# Reviewing a nanobody against a helix-turn-helix protein from Alistipes

Target, a helix-turn-helix domain-containing protein from Alistipes (possibly one domain of it): MVKKARYYSNQEFVISIGQRIKELRKEHNHSQEYLIEKVRLSINCYETGTKVPTLMSIYKICEFYKISISEFFAPINYQH

Starting nanobody: EVQLVESGGGLVQAGGSLRLSCVASGIDIGDHRLAWYRQPPGNERDWVATIRGGGTFYADSVKGRFTVSRDNAKNTLYLQMNSLEPEDTATYYCWDSASLIWGQGTLVTVSS

Structure prediction before any mutation:
């Protein structure tokens, strides 16, 4: 019996979104606590991959850091 | 045509230094948000450093050893890499977030 890696691929994408959020936060010297307070989102859970951000949640983070959605995703997808 | 072209990679012994350059053509980098990423062999591309507006920002693994800078007169982004370690071995890419353009990469190999 063979379990397909489909679940692993989905988790890799969720983790990569969390890492992108962490990059943006580090680019501004922000703590998780600071960003959570400013955008009212579960940043800590996004960065660990334990919660999947909605598209609207990603948009709010982009708006806060003044980047486009395209800028958010560009570093994530270059491997695939 | 719009291009970013990295150069300055090569083989260096651990503890050594290299300076990477990323020359832009077809666009004016101005005060764009510019970044360096690196892809170690067999691994995903990782953020290294960013220069934007009022500052420079670094991944924890390179802080204190790497310095990002730019020269707008030469339309060029730089990465000064000091105290190199074998773990810094990777292909290094520059990225302009404003135009979403990537360079082609330059290979850095750090031998022990």
């Amino acid at each position: 019996m063979v379990k397909k890696a489909r679940y692993y691929s989905n988790q890799e994408f969720v983790i990569s979104i969390g890492q992108r959020i962490k990059e943006l936060r580090k680019e501004h010297n922000h703590s998780q606590e600071y960003l959570i307070e400013k955008v009212r989102l579960s940043i800590n859970c996004y960065e660990t991959g334990t919660k999947v951000p909605t598209l609207m949640s990603i948009y709010k983070i982009c708006e806060f850091y003044k980047i486009s959605i395209s800028e958010f995703f560009a570093p994530i997808n270059y491997q695939h | 045509e719009v291009q970013l072209v990295e150069s300055g990679g090569g083989l260096v012994q651990a503890g050594g230094s290299l300076r990477l350059s990323c020359v832009a053509s077809g666009i004016d980098i101005g005060d764009h948000r510019l970044a360096w990423y690196r892809q170690p062999p067999g691994n995903e591309r990782d953020w290294v450093a960013t220069i934007r507006g009022g500052g420079t920002f670094y991944a924890d693994s390179v802080k204190g050893r790497f310095t990002v800078s730019r020269d707008n007169a030469k339309n060029t982004l730089y990465l000064q890499m000091n105290s190199l370690e074998p773990e810094d071995t990777a292909t290094y890419y520059c990225w302009d977030s404003a135009s979403l353009i990537w360079g082609q990469g330059t290979l850095v190999t750090v031998s022990s």

The site had two patches. At the target's Glu23, Lys26, Glu27, His28 and Asn29, the nanobody presented CDR2 and framework residues Tyr37, Trp47 and Asp60. At the target's Ser70, Glu71, Ala74 and Pro75, it presented CDR3, Trp102 and Tyr37 again. Numbering is sequential along each chain, with no antibody scheme applied.

All structures, and all judgments of whether binding rose, fell or held, came from computation rather than measurement. Each round edited the working design, the best so far, and edits were carried forward only where stated.

## CDR2 and CDR3 at the two patches

Round 1 made Arg52→Phe and Phe57→Ile in CDR2. Arg52 had lain against the target's His28, hydrogen-bonding to it and to the Glu27 backbone, while Phe57 had covered Glu27, His28 and Asn29. The variant came out far behind in the prediction. It could not be placed reliably on the target. Phenylalanine cannot donate arginine's hydrogen bonds, which may have mattered, though neither edit was isolated.

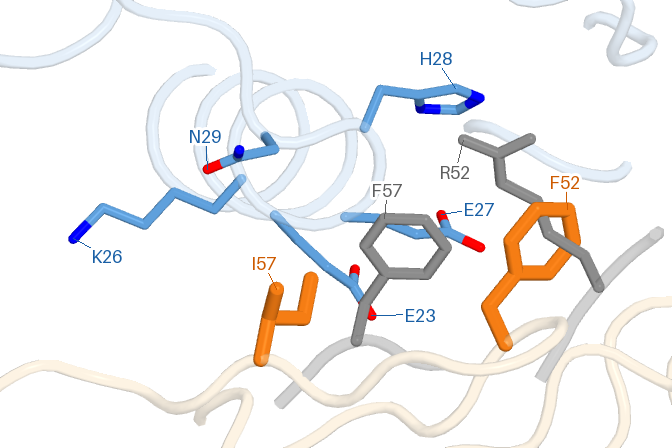
Phe57→Ile and Arg52→Phe near the target's Glu23, Lys26, Glu27, His28 and Asn29, with old side chains gray, new ones orange and target residues blue. The close-ups each come from a single predicted structure, whose polar contacts are dashed; the description keeps to bonds found in a majority of the models.

Round 2 combined Arg52→Lys with Ala98→Val and Leu100→Tyr in CDR3. Arg52 had held the target's Glu27 and His28, Ala98 had grazed Glu71, and Leu100 had rested on Ser70 and Glu71. Binding was predicted to be far worse, and no dependable complex emerged. Lysine kept the charge but lacked arginine's flat, branched tip, and the larger CDR3 side chains may also have fitted poorly.

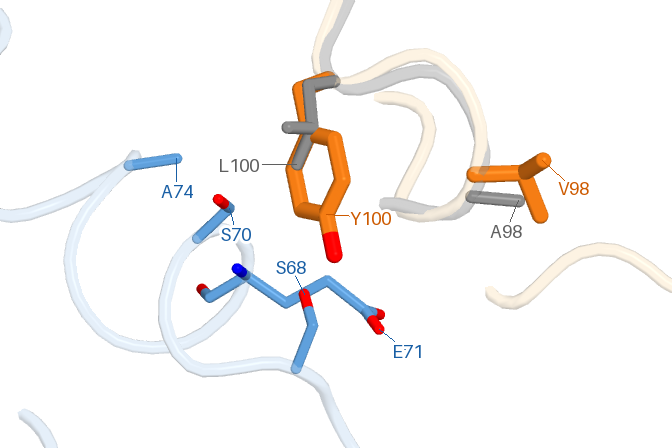
Leu100→Tyr and Ala98→Val, overlaid on the earlier pose near the target's Ser68, Ser70, Glu71 and Ala74.

Round 3 brought Arg52→Ser, Phe57→Asp and Leu100→Lys, replacing side chains that had met the target's Glu27 to Asn29 and its Ser70 and Glu71. This design fell far behind in the prediction, with its placement uncertain. Serine was probably too short to reach His28, and aspartate may have put unwelcome negative charge near Glu27.

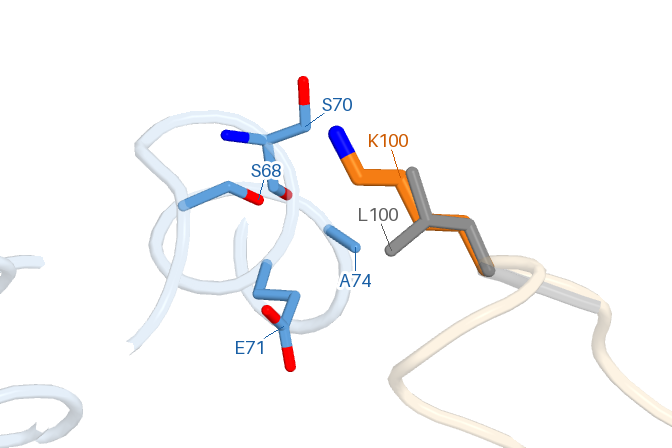
Leu100→Lys, overlaid on the earlier pose beside the target's Ser68, Ser70, Glu71 and Ala74.

Round 4 paired Gly53→Glu with Phe57→Gly in CDR2. Gly53 had made no lasting contact, whereas Phe57 had lain across the target's Glu27, His28 and Asn29. The pair came out far ahead in the prediction and entered the working design. Glu53 stayed clear of the target, and Gly57 only brushed Lys26 and Glu27. Elsewhere, the binder's Arg33 gained a hydrogen bond to the target's Tyr65 backbone, and the backbone of binder Thr56 gained one to Asn29. Removing the ring may have let CDR2 settle closer, although a contribution from Glu53 could not be excluded.

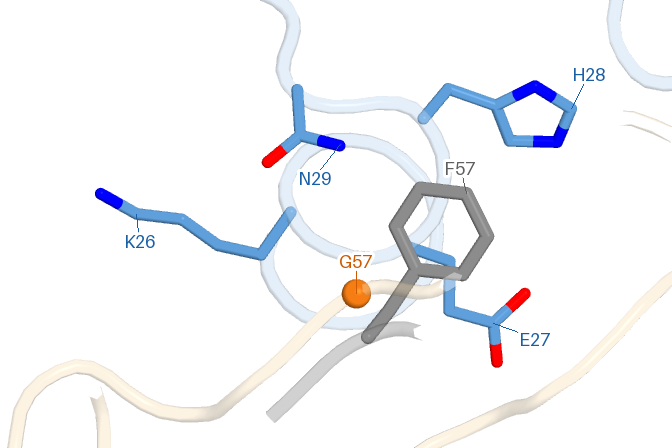
Phe57→Gly beside the target's Lys26, Glu27, His28 and Asn29.

## CDR1 and the neighboring loops

Round 5 made Arg33→Pro in CDR1 and Ala98→Met in CDR3. Arg33 had formed a salt bridge with the target's Glu27 and hydrogen bonds to His28 and the Tyr65 backbone; Ala98 had just reached Glu71. The variant was predicted to bind far worse and had no credible docked position. Proline could supply none of arginine's polar bonds and restricts the backbone, making it a plausible but unproven cause.

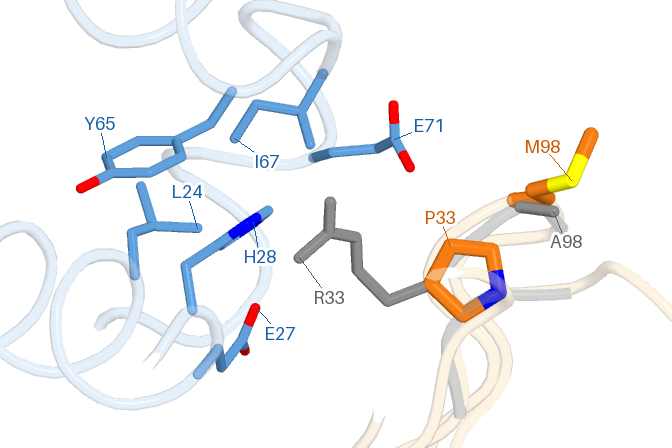
Arg33→Pro and Ala98→Met, overlaid on the earlier pose near the target's Leu24, Glu27, His28, Tyr65, Ile67 and Glu71.

Round 6 tried Arg33→Lys and Ser97→Ile. Arg33 had linked the target's Glu27, His28 and Tyr65, and Ser97 had hydrogen-bonded to Glu71. The prediction put the result far behind, without a trustworthy binding mode. Lysine may have been unable to span arginine's partners, while isoleucine had no hydroxyl to offer Glu71.

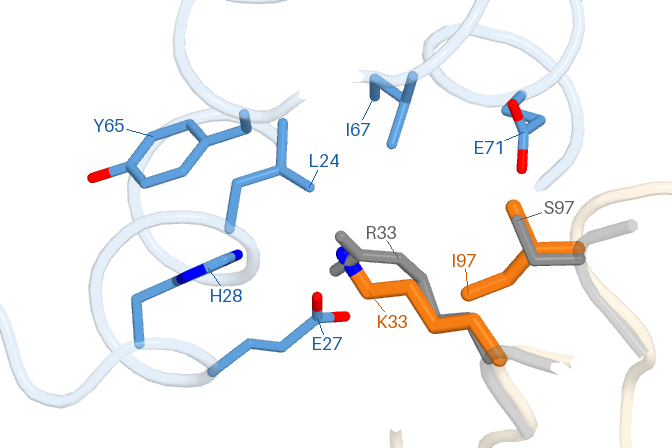
Arg33→Lys and Ser97→Ile, overlaid on the earlier pose near the target's Leu24, Glu27, His28, Tyr65, Ile67 and Glu71.

Round 7 made Asp28→Thr and Asp31→Asn in CDR1, with Thr56→Ser in CDR2. Neither aspartate had touched the target consistently, and Thr56 had bonded through its backbone to the target's Asn29. The design was predicted to bind better, and all three edits were carried forward. Ser56 kept the backbone bond, and the new CDR1 residues remained out of steady contact, so the contacts did not explain the gain. Shedding negative charge near an acidic site was one possible reason.

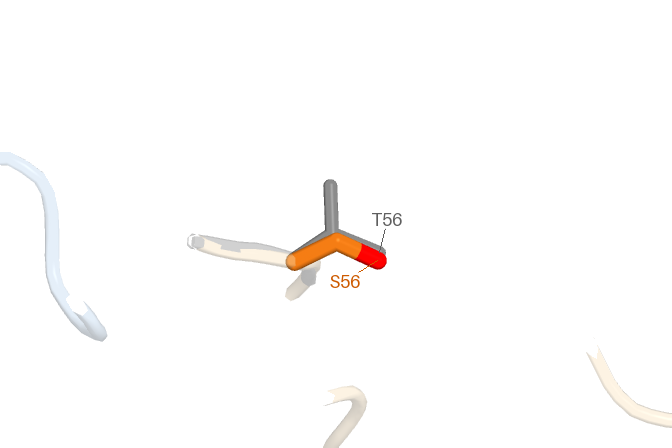
Thr56→Ser, with no target residue close enough to be drawn.

## The contacts at Glu27, Asn29 and Glu71

Round 8 combined Thr50→Ile with Leu100→Phe. Thr50 had pressed against the target's Glu27 and hydrogen-bonded to it, while Leu100 had sat on Ser70 and Glu71. The pair came out far behind in the prediction, and the complex was poorly defined. Isoleucine kept threonine's branching but lost its hydroxyl, possibly leaving Glu27 against a nonpolar surface.

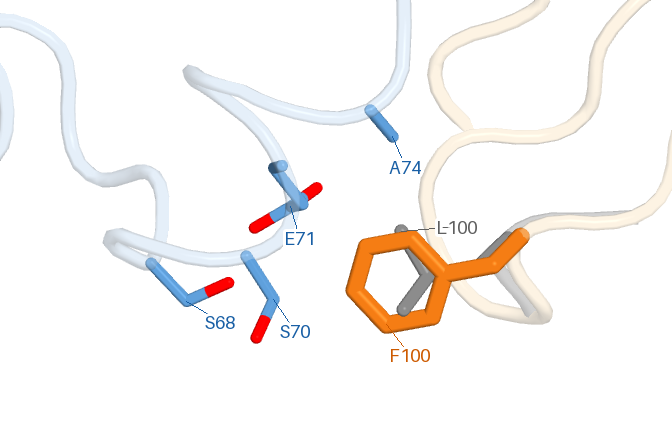
Leu100→Phe, overlaid on the earlier pose near the target's Ser68, Ser70, Glu71 and Ala74.

Round 9 made Ser56→Arg and Leu100→Val, at the backbone bond to the target's Asn29 and the contact with Ser70 and Glu71. Predicted binding was far worse. Arg56 lost that bond and only skimmed Glu27 and Asn29, while Val100 made faint contact with Glu71 and Ala74. A long side chain may have displaced CDR2, and valine seemed too short to replace leucine.

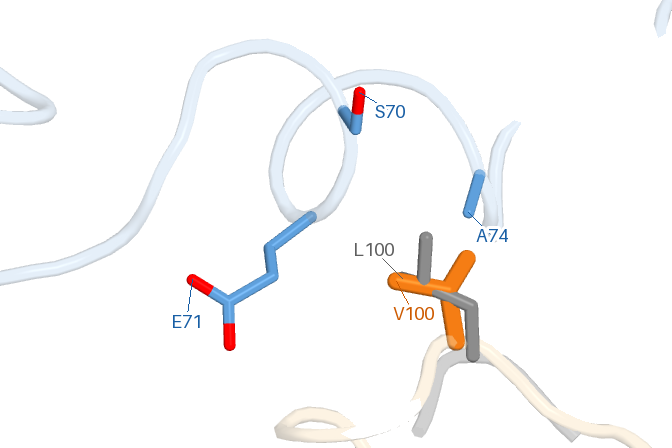
Leu100→Val near the target's Ser70, Glu71 and Ala74.

Round 10 introduced Arg52→Thr and Ser56→Tyr. In the working design, Arg52 now simply leaned on the target's His28, and Ser56 bonded to Asn29. The variant landed far behind in the prediction. Thr52 had no steady contact, Tyr56 merely grazed Lys26, Glu27 and Asn29, and the binder's Arg33 lost its bond to the Tyr65 backbone. Both bonds gained in round 4 were gone, suggesting that they depended on how CDR2 sat.

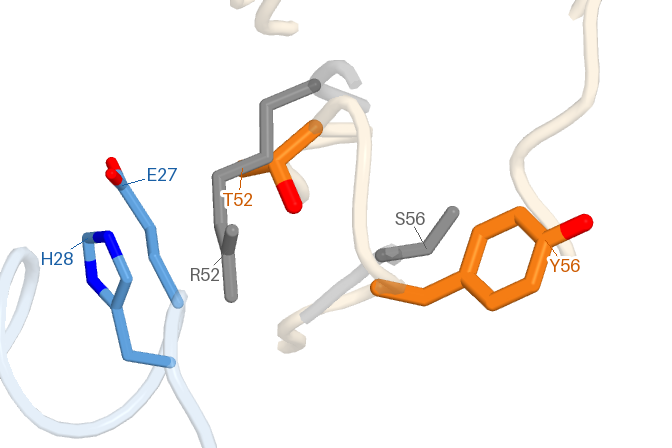
Ser56→Tyr and Arg52→Thr near the target's Glu27 and His28.

Round 11 made Gly57→Ile, Tyr58→Asn and Leu100→Asp. Gly57 had lightly touched the target's Lys26 and Glu27, Tyr58 had brushed Lys26, and Leu100 had covered Ser70 and Glu71. The design was predicted to bind far worse, with no convincing placement. Restored bulk at position 57 may have crowded the loop, and aspartate may have been repelled by Glu71.

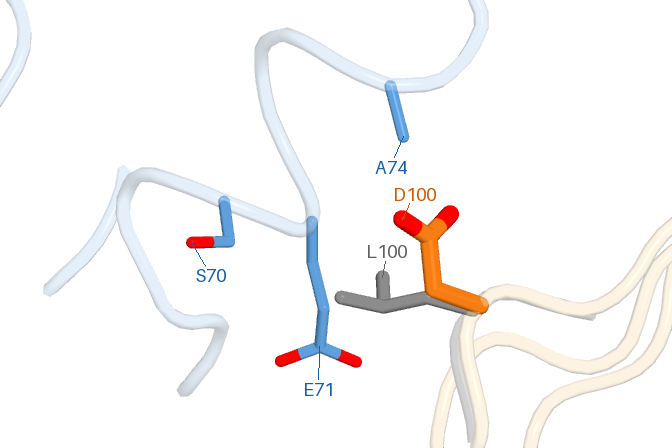
Leu100→Asp, overlaid on the earlier pose near the target's Ser70, Glu71 and Ala74.

Round 12 combined Arg52→Phe, Ser97→Gly and Leu100→Tyr. The old residues had, respectively, leaned on the target's His28, hydrogen-bonded to Glu71, and rested on Ser70 and Glu71. The combination came out far behind in the prediction.

Yet it made new contacts. Phe52 lay on Glu27 and His28, and Tyr100 covered Ser70, Glu71 and Ala74 while hydrogen-bonding to Ser68 and the Glu71 backbone. The binder's Arg33 gained a salt bridge with Glu71, and its Lys63 a hydrogen bond to Asn29. Against this, Gly97 scarcely met Glu71, Arg33 lost the Tyr65 backbone, and binder Trp95 came away from Glu71 and Ala74. The interface appeared to have shifted, trading central contacts for less useful ones.

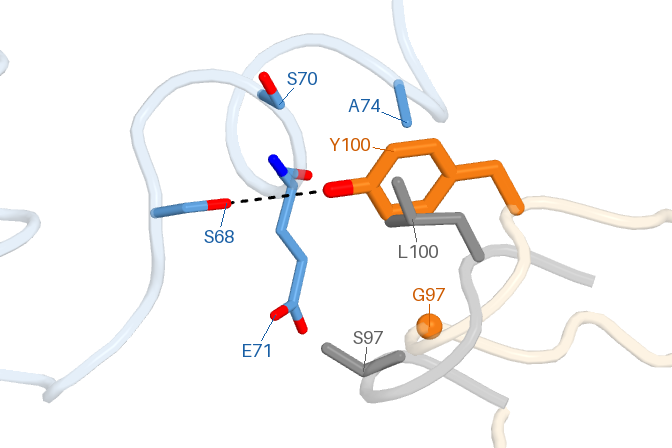
Leu100→Tyr and Ser97→Gly near the target's Ser68, Ser70, Glu71 and Ala74.

## Around the target's His28

Round 13 made Arg33→Lys, Arg52→Asn and Ser56→Asn. Arg33 had joined the target's Glu27 and Tyr65 backbone, Arg52 had met His28, and Ser56 had bonded to Asn29. Binding was predicted to be far worse, and the model gave no reliable arrangement. All the replacements were polar, which suggested that reach and shape also mattered here.

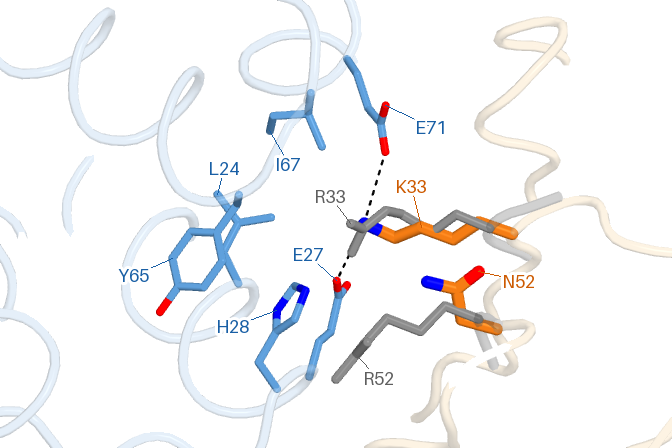
Arg33→Lys and Arg52→Asn near the target's Leu24, Glu27, His28, Tyr65, Ile67 and Glu71.

Round 14 tried Arg52→Tyr, Glu53→Gly and Gly54→Asp. Of the old residues, only Arg52 had touched the target steadily, at His28. The variant came out behind in the prediction, by a plain rather than large margin. Tyr52 still lay against His28, and positions 53 and 54 stayed out of steady contact, leaving the loss unexplained by contacts. Lost positive charge or altered loop flexibility may have contributed.

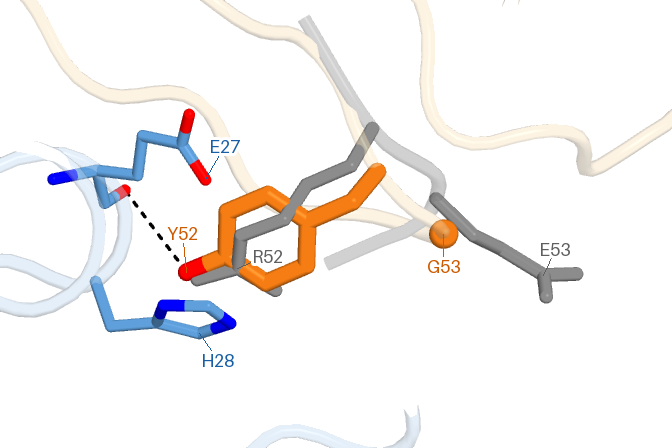
Arg52→Tyr and Glu53→Gly near the target's Glu27 and His28.

## Position 100 and the partners of Glu27

Round 15 paired Thr50→Glu with Leu100→Ile. Thr50 had hydrogen-bonded to the target's Glu27, and Leu100 had lain on Ser70 and Glu71. The prediction placed this design far behind and left its docking unresolved. A carboxylate facing Glu27 was probably repulsive, although the isoleucine could not be cleared of blame.

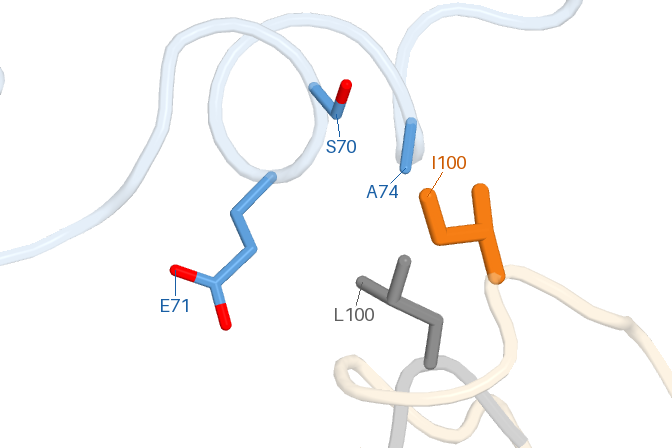
Leu100→Ile near the target's Ser70, Glu71 and Ala74.

Round 16 made Arg33→Ser, Arg52→Thr and Leu100→Trp. The arginines had engaged the target's Glu27, Tyr65 and His28, and the leucine Ser70 and Glu71. The variant was predicted to bind far worse, with no well-supported complex. The short replacements probably could not reach the arginines' partners, and tryptophan may have been too bulky.

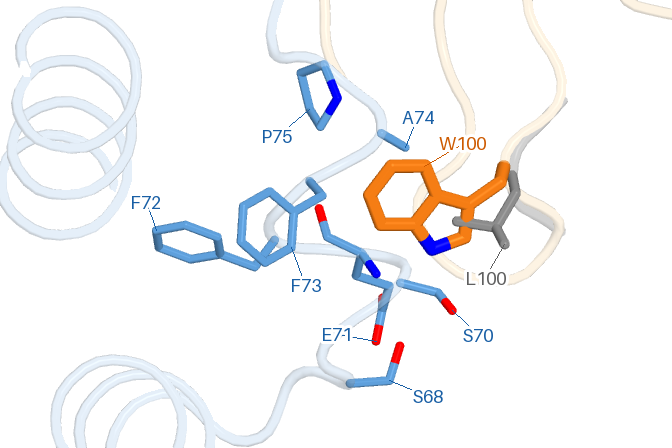
Leu100→Trp, overlaid on the earlier pose near the target's Ser68, Ser70, Glu71, Phe72, Phe73, Ala74 and Pro75.

Round 17 combined Arg33→Thr, at the link to the target's Glu27 and Tyr65, with Leu100→Ile, at the contact with Ser70 and Glu71. It came out far behind in the prediction and could not be positioned with confidence. Threonine could not form the salt bridge, but isoleucine's different branching might also have hurt.

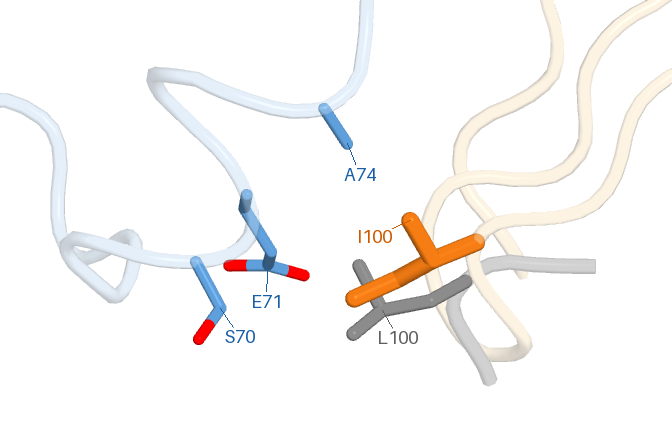
Leu100→Ile beside the target's Ser70, Glu71 and Ala74.

## The resulting interface

The best design overall was the one from round 7: EVQLVESGGGLVQAGGSLRLSCVASGITIGNHRLAWYRQPPGNERDWVATIREGGSGYADSVKGRFTVSRDNAKNTLYLQMNSLEPEDTATYYCWDSASLIWGQGTLVTVSS

It carried Asp28→Thr, Asp31→Asn, Gly53→Glu, Thr56→Ser and Phe57→Gly. It was predicted to bind far better than the start, with a confidently modelled interface.

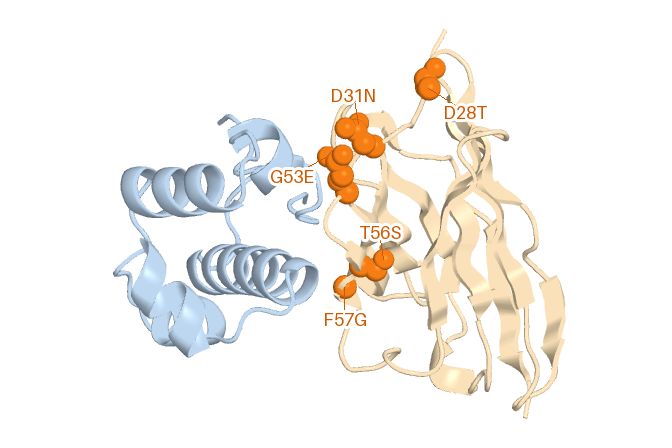
The whole final complex, with the target pale blue, the binder pale orange and side chains that differ from the start as orange spheres.

The predictions favored arginine at binder position 33, bridging the target's Glu27 and Tyr65 backbone, and at 52, against His28. They favored small hydroxyl side chains at 50 for Glu27 and at 97 for Glu71, and leucine at 100 over Ser70 and Glu71. Serine or threonine at 56 and glycine at 57 accompanied the backbone bond to Asn29. Because edits always came in groups, each preference remained an inference.

The binder's Tyr37, Trp47, Trp95 and Trp102 supplied aromatic surface against the target's Glu23, Lys26, Glu27, Glu71, Ala74 and Pro75, and its Asp60 formed a salt bridge with Lys26. None was varied. The predictions favored building around these contacts while avoiding bulk at 56 and 57, acids facing Glu27 or Glu71, and even conservative replacements for Arg33, Arg52 or Leu100.